Changing a minibinder against a DUF177 domain-containing protein

The target is a DUF177 domain-containing protein from an Actinomycetota bacterium.

Target sequence: MKHLYIDVKAILNELGAQQSFTGGVPLEAAKLGEELIEFSGPFEINATLCSINQGVTITGEATGHARLRCSRCLERFNYEVRVSINEIAMVEAPQDPEDVFEIVDGKIDLAAIVYQNVIVEVPIQPLCREACAGLCSECGKSQNDEPHEHVKDETDERLAPLKKYLKENKR

Starting binder: MEKYVERVFKNVKSIEELERILYEMKDEIHSLEKGSEEYKQLMFKFYHYYMAYQYALEQGKFSYDPEKFREFLKQ

Computed backbone of the complex, before any changes:
């Protein structure tokens, strides 16, 4: 787990007191099923923390890049992730429902806040490009940069319905 | 965090079920209005389920041990 602890003790008991953070944090790779989401460097965080007495509001944004695998052509590509941060952290967080972060020993973990927003934001079925053509079913190569045909097979008539079907479903 | 993850292991029976639930929650989150109360609540629920999933993957089994989970969080 990656952490970025911010000490907020100086503002906790002064309503409306502010402090800011600008910096980078590396995010840990995320796994879900067969997918591995890797991050191509630190996320840049720009946040303002404002005291609400026994808690803080955290507002700002975080920006970075994920290495994703295209769901159609299976090639890895860089995907820009931009998330808005608009969260609350409390010394005593509500138990049900939980919709705020917790302040522990006068600190909050900005990396956890950013990570939570980022793993939600990354698309379920990412595409490397809007009109990804996918893989060729016969040779397994990407059709985006090297479109090609497999038309010299003398048995094509038995495969013709399959080829027609595949072309109609390549959307 | 610990008590929410413990609830996950009480309510969910396998890592495969947990994975399916995570995909469903993410899909639902993407359909909600960002900034809504529903979005926030589901985002936090997703994170608890996600942490349970990562812990189970690291353990190589689907079971909850509070002391091992605390060590997992500290890594």
């Amino acid at each position: 787990m990656k952490h970025l602890y911010i000490d907020v003790k100086a503002i906790l008991n002064e309503l409306g007191a502010q402090q800011s953070f600008t910096g980078g944090v590396p995010l840990e790779a995320a796994k879900l099923g067969e997918e591995l989401i890797e991050f191509s460097g630190p996320f840049e965080i720009n946040a303002t923390l404002c005291s609400i007495n026994q808690g803080v509001t955290i507002t700002g944004e975080a920006t970075g890049h994920a290495r994703l695998r295209c769901s159609r052509c299976l090639e890895r590509f860089n995907y820009e992730v931009r998330v808005s941060i608009n969260e609350i952290a409390m010394v005593e967080a509500p138990q049900d429902p939980e919709d705020v972060f917790e302040i522990v020993d006068g600190k909050i973990d900005l990396a956890a806040i950013v990570y939570q927003n980022v793993i939600v934001e990354v698309p379920i079925q990412p595409l490397c490009r809007e009109a990804c053509a996918g893989l060729c079913s016969e040779c397994g190569k990407s059709q985006n940069d090297e479109p090609h045909e497999h038309v010299k097979d003398e048995t094509d008539e038995r495969l013709a319905p399959l080829k027609k079907y595949l072309k109609e479903n390549k959307r | 965090m610990e008590k929410y993850v413990e609830r996950v292991f009480k309510n969910v029976k396998s890592i495969e079920e947990l994975e399916r639930i995570l995909y469903e929650m993410k899909d639902e989150i993407h359909s909600l209005e960002k900034g809504s109360e529903e979005y926030k609540q589901l985002m936090f629920k997703f994170y608890h389920y996600y942490m349970a999933y990562q812990y189970a993957l690291e353990q190589g089994k689907f079971s909850y041990d509070p002391e091992k989970f605390r060590e997992f969080l500290k890594q």

The structures and binding outcomes here are all computed predictions, with no affinity measurements behind them.

1. What do K3S, M43L and Y47W do to the starting binder, the first reference? Together they leave predicted binding about the same, so the reference stays. In the binder's first helix, Ser3 loses Lys3's contact with target Gln95. In the third, Leu43 keeps target Gln116 and Val120 but not Asn117, while Trp47 adds target Tyr115. The gains and losses may cancel.

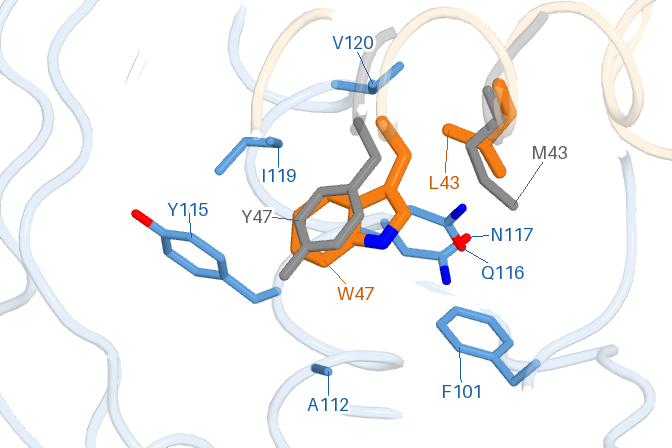
Y47W and M43L near target Tyr115, Gln116, Ile119 and Val120, with old side chains gray, new ones orange and target residues blue. Dashes in these pictures mark polar contacts in a single prediction; the description keeps to bonds found in a majority of the models.

2. How does the binder fare with K26Y, Y50W and Y53M? It is predicted to bind far worse and cannot be placed reliably on the target. In the reference, all three positions hydrogen-bond to target backbone: binder Lys26 to Ile119 and Val122, Tyr50 to Lys31, and Tyr53 to Gly33. Lost bonds or added bulk could be responsible, but no single change can be blamed.

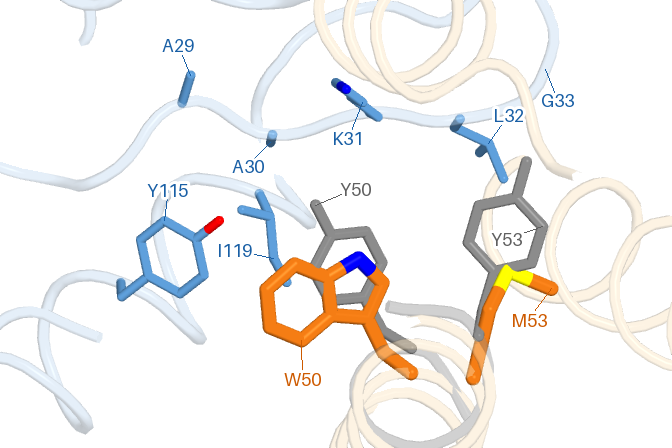
Y50W and Y53M laid onto the reference pose, near target Lys31, Leu32, Gly33 and Tyr115.

3. What about L22F alone? It is expected to reduce affinity sharply. Leu22, in the binder's second helix, rests against target Leu32, and the variant has no dependable bound arrangement. Both side chains are hydrophobic, which suggests that the ring's size or shape is the problem.

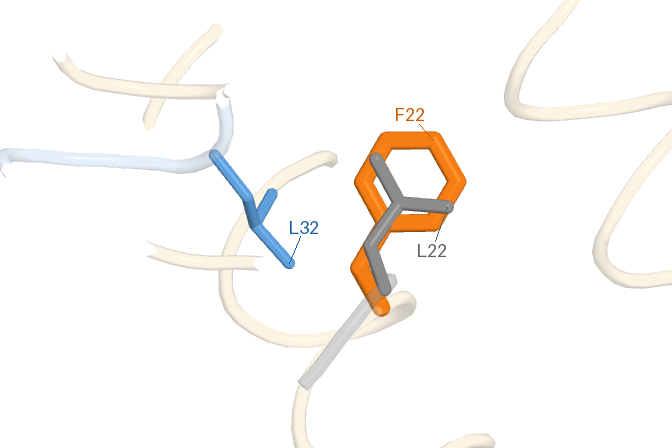
L22F laid onto the reference pose, beside target Leu32.

4. Does Y4R make a difference? It is expected to leave affinity much as it is, and is not kept. Tyr4, in the binder's first helix, hydrogen-bonds to the backbone of target Gln95 and lies against Glu98. Arginine instead forms salt bridges with target Asp96 and Glu98, apparently an even trade on this acidic loop.

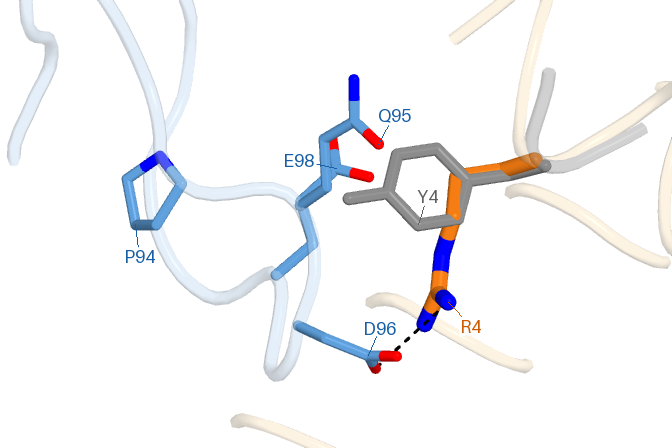
Y4R with target Gln95, Asp96 and Glu98.

5. What follows from L57Q? Predicted binding is about level, and the reference stands. Leu57, in the binder's third helix, touches target Lys31, whereas the polar glutamine finds no lasting partner. That contact seems to contribute little.

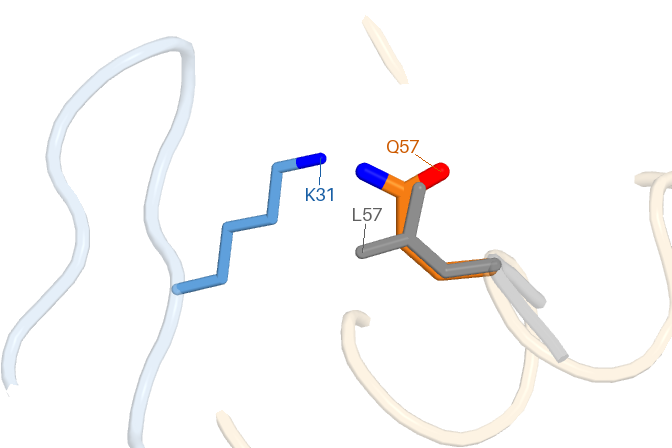
L57Q beside target Lys31.

6. How do Y23M, K26A and Q41L work together? They are expected to hurt badly, leaving the binder's placement uncertain. In the reference, binder Tyr23 bonds to the backbone of target Leu32 and nestles against Leu32 and Ile124, while binder Gln41 only grazes target Pro97. Removing the hydroxyl of Tyr23 and the amino group of Lys26 plausibly strips the second helix of its anchors, though the effects cannot be separated.

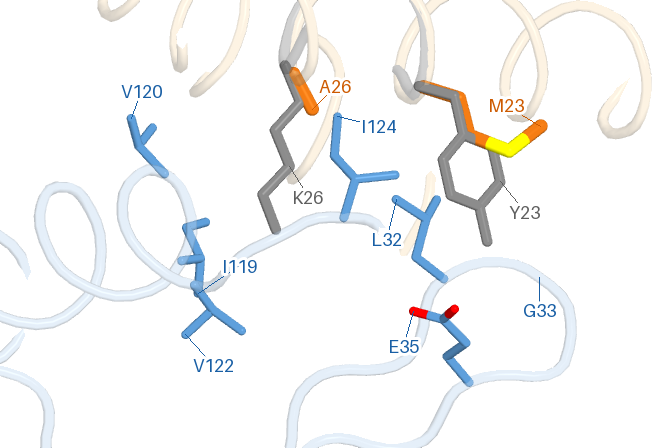
Y23M and K26A laid onto the reference pose, near target Leu32, Ile119, Val122 and Ile124.

7. What happens with M43T? The variant is predicted to bind better and becomes the reference. The smaller threonine keeps target Gln116 and Val120 and gives up Asn117, as leucine does in step 1, so these contacts do not explain the gain. A small shift in seating may: binder Arg7 gains a salt bridge to target Glu98, and binder Gln41 reaches target Asp99. Some contacts lapse, including binder Tyr50's bond to target Lys31.

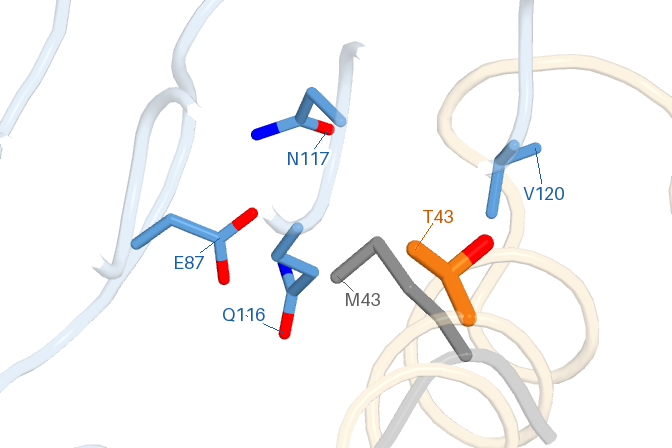
M43T among target Gln116, Asn117 and Val120.

8. What does K26S do on its own? It is expected to reduce affinity greatly. Binder Lys26 stretches past target Val120 and Ile124 to bond with the backbone of Ile119 and Val122. Serine retains only the Ile124 contact, presumably because it is too short to reach those carbonyls. Losing this lysine could also account for steps 2 and 6.

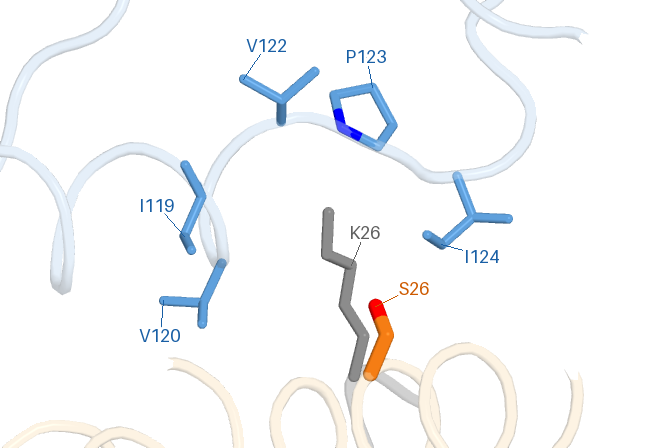
K26S with target Ile119, Val120, Val122 and Ile124.

9. How does L22Y compare with the reference? It is predicted to bind far worse. Tyrosine still meets target Leu32, but binder Ile29 loses target Val120, and binder Gln41 loses target Pro97 and Asp99. As with phenylalanine, a ring here probably keeps the binder from settling into place.

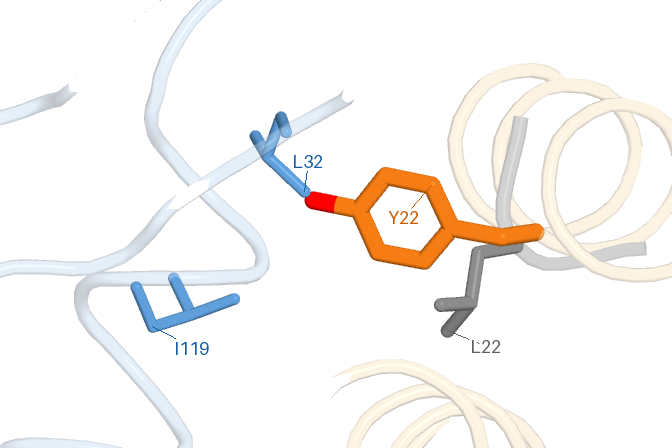
L22Y near target Leu32 and Ile119.

10. What comes of E19D, Y53M and L57F? The combination is expected to hurt a great deal. The binder's shorter Asp19 only skims target Gly33, where glutamate sits snugly. Binder Met53 keeps target Leu32 but has no hydroxyl for the Gly33 backbone, and binder Phe57 loses target Lys31. Since that last contact seems dispensable in step 5, the looser hold around Gly33 is the likelier cause.

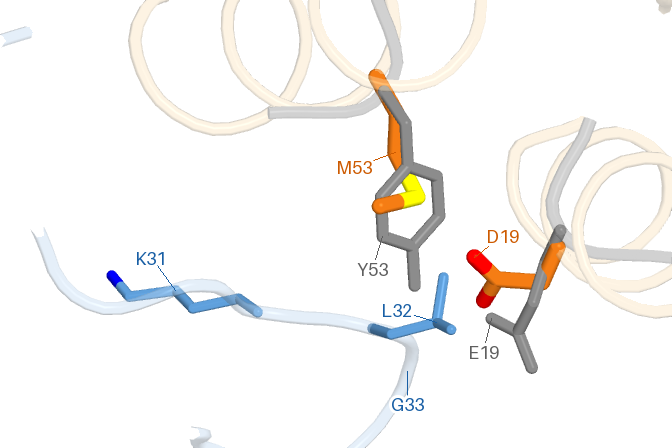
Y53M and E19D beside target Lys31, Leu32 and Gly33.

11. And L22P, Y53H and F72L? This variant is predicted to bind much worse, with no trustworthy model of the complex. In the reference, binder Leu22 and Tyr53 both touch target Leu32, and Phe72, in the fourth helix, touches target Met1. Proline may disrupt the second helix, although the other changes could contribute.

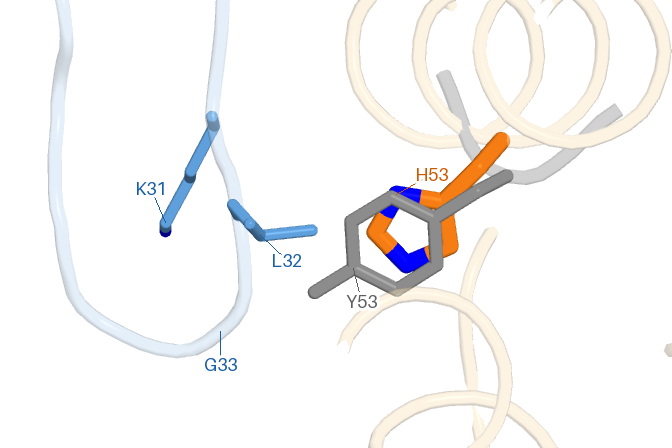
Y53H beside target Lys31, Leu32 and Gly33.

12. What is the effect of K40Q, F44L and F46R in the third helix? They are expected to reduce affinity severely. Binder Phe44 spreads across target Glu98, Asp99, Val100 and Phe101, whereas leucine reaches only Asp99. Binder Phe46 covers target Ile119 and Val120; arginine loses Ile119 and brings a charge to a hydrophobic patch. Position 40 is marginal before and after, so the lost rings probably matter most.

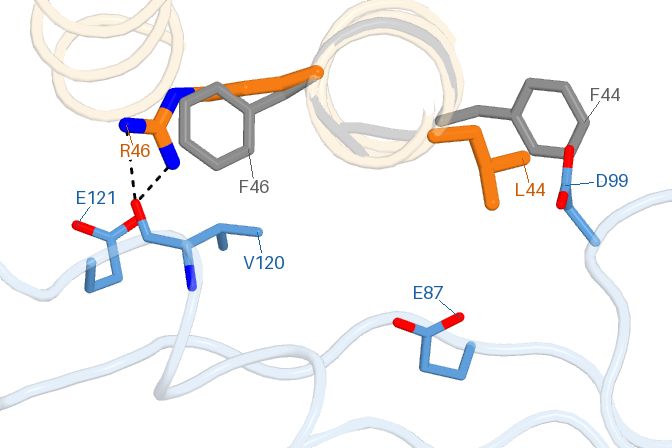
F44L and F46R near target Asp99 and Val120, with the old binder laid onto the new pose.

13. Does N11I matter? It is expected neither to help nor to hurt, and is left out. Neither asparagine nor isoleucine at this first-helix position engages the target consistently, which likely explains the indifference.

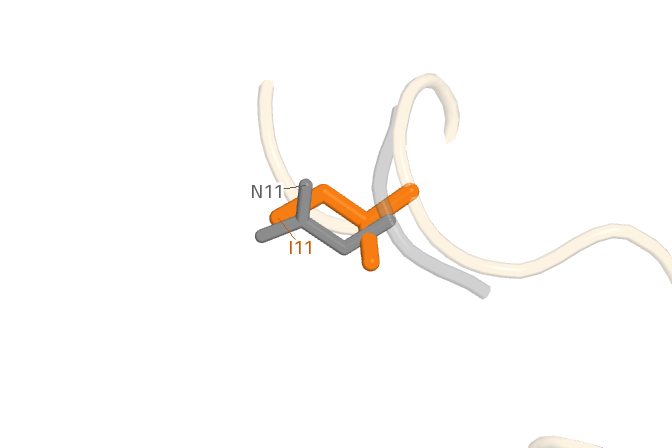
N11I, with no target residue near enough to draw.

14. Where do Y50F, L73R and Q75K lead? They are expected to enhance affinity, and all three join M43T in the reference. Binder Phe50 keeps target Ala30 and Ile119 and adds Tyr115. Tyrosine's hydroxyl has no steady bond to the target after step 7, so a plain ring may suit this largely hydrophobic spot. Near the binder's end, Arg73 keeps the backbone bond to target His3 and adds contact with target Met1, while Lys75 preserves the backbone bond to that methionine. The credit belongs to the group.

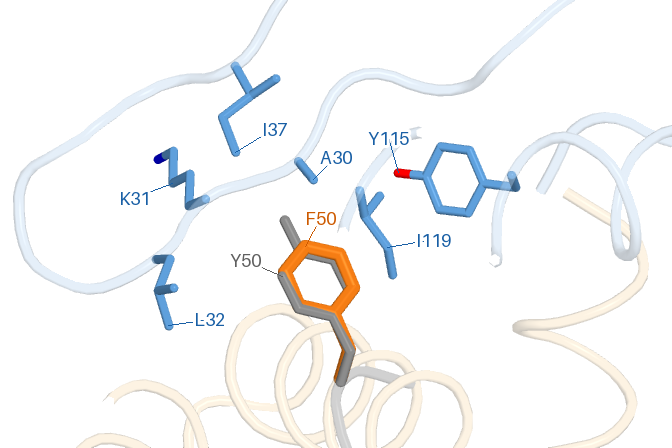
Y50F among target Ala30, Lys31, Tyr115 and Ile119.

15. What does K75R bring? Predicted affinity is essentially unchanged, so lysine stays. The binder's last residue bonds to target Met1 backbone to backbone, which glutamine, lysine and arginine can all do.

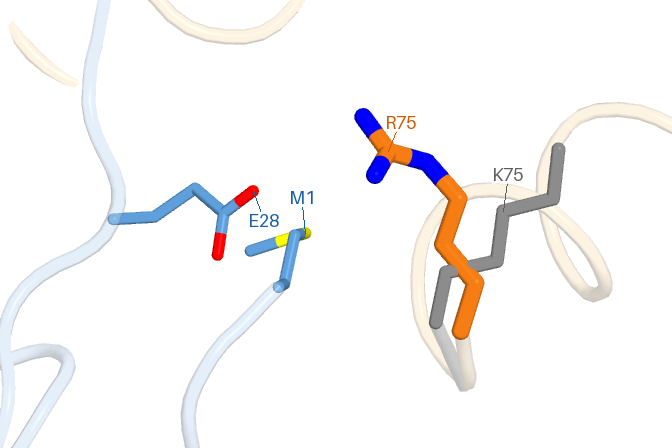
K75R near target Met1 and Glu28.

16. How about Q41R? The variant is predicted to bind about as well as the reference and is not adopted. Binder Gln41 lies against target Pro97 and Asp99, and arginine keeps only Asp99. No salt bridge appears, which may be why the complementary charge earns nothing.

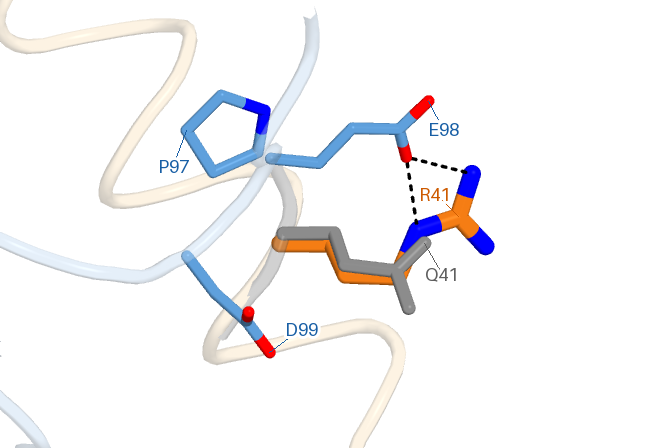
Q41R with target Pro97, Glu98 and Asp99.

17. What does L22A do? It is expected to have little effect on affinity, and leucine remains. Alanine only brushes target Leu32, while binder Tyr53 picks up target Lys31. Set beside phenylalanine and tyrosine, this suggests that underfilling the site costs far less than overfilling it.

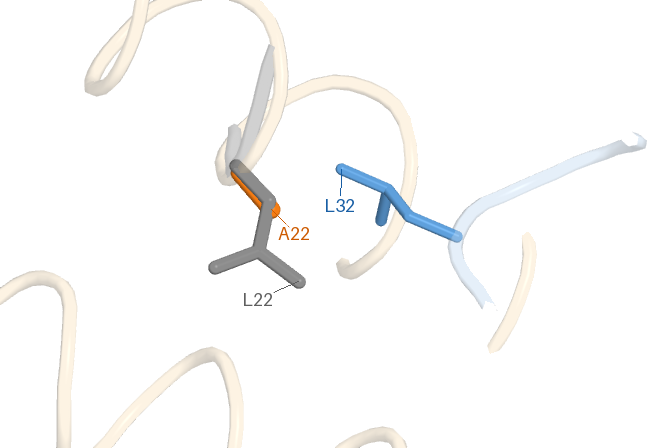
L22A beside target Leu32.

18. How does R7Y turn out? It is predicted to bind worse. Binder Arg7 forms a salt bridge with target Glu98, while tyrosine makes no stable contact, and nearby binder Tyr4 also loses Glu98. The positive charge probably helps hold the first helix against the acidic loop.

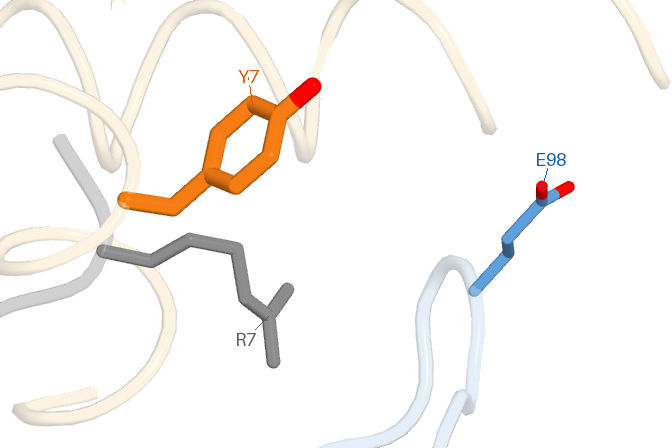
R7Y beside target Glu98.

The best design overall comes from step 14. It carries M43T, Y50F, L73R and Q75K, has a confidently modelled interface, and is predicted to bind far better than the start.

Final binder: MEKYVERVFKNVKSIEELERILYEMKDEIHSLEKGSEEYKQLTFKFYHYFMAYQYALEQGKFSYDPEKFREFRKK

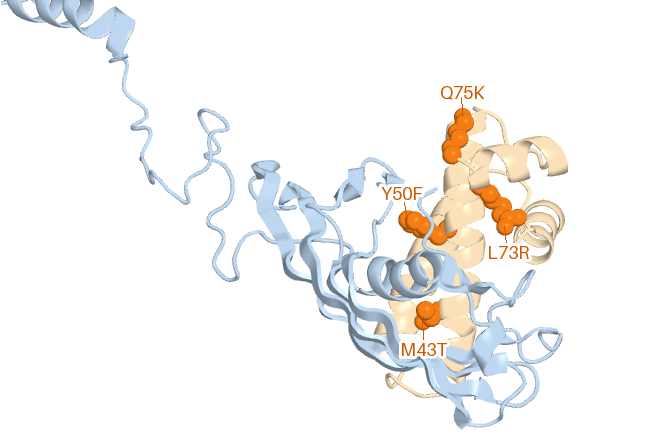
The whole final complex, with the target pale blue, the binder pale orange and side chains that differ from the start as orange spheres.

What does this target want from a binder? The predictions most clearly favor lysine at binder position 26, long enough to bond with the backbone of target Ile119 and Val122. Along the target's 115–120 stretch they favor a small threonine at binder position 43 and, on the evidence of grouped changes, phenylalanines at 46 and 50. Grouped changes also support binder Tyr23 and Tyr53, which combine packing with bonds to the backbone of target Leu32 and Gly33. The target's acidic loop around Glu98 appears to suit a positive charge at binder position 7 and a broad ring at 44. The binder's tail holds target Met1 and His3 largely through backbone bonds, leaving some freedom of side chain at 75.

The predictions argue against aromatic rings at binder position 22, shortening Lys26 and replacing Arg7 with tyrosine. Less certainly, they disfavor proline in the second helix, a charge at 46 and the loss of Tyr23, Phe44 or Tyr53. Extra arginines at 4 or 41 bring no predicted gain, despite the acidic target residues nearby.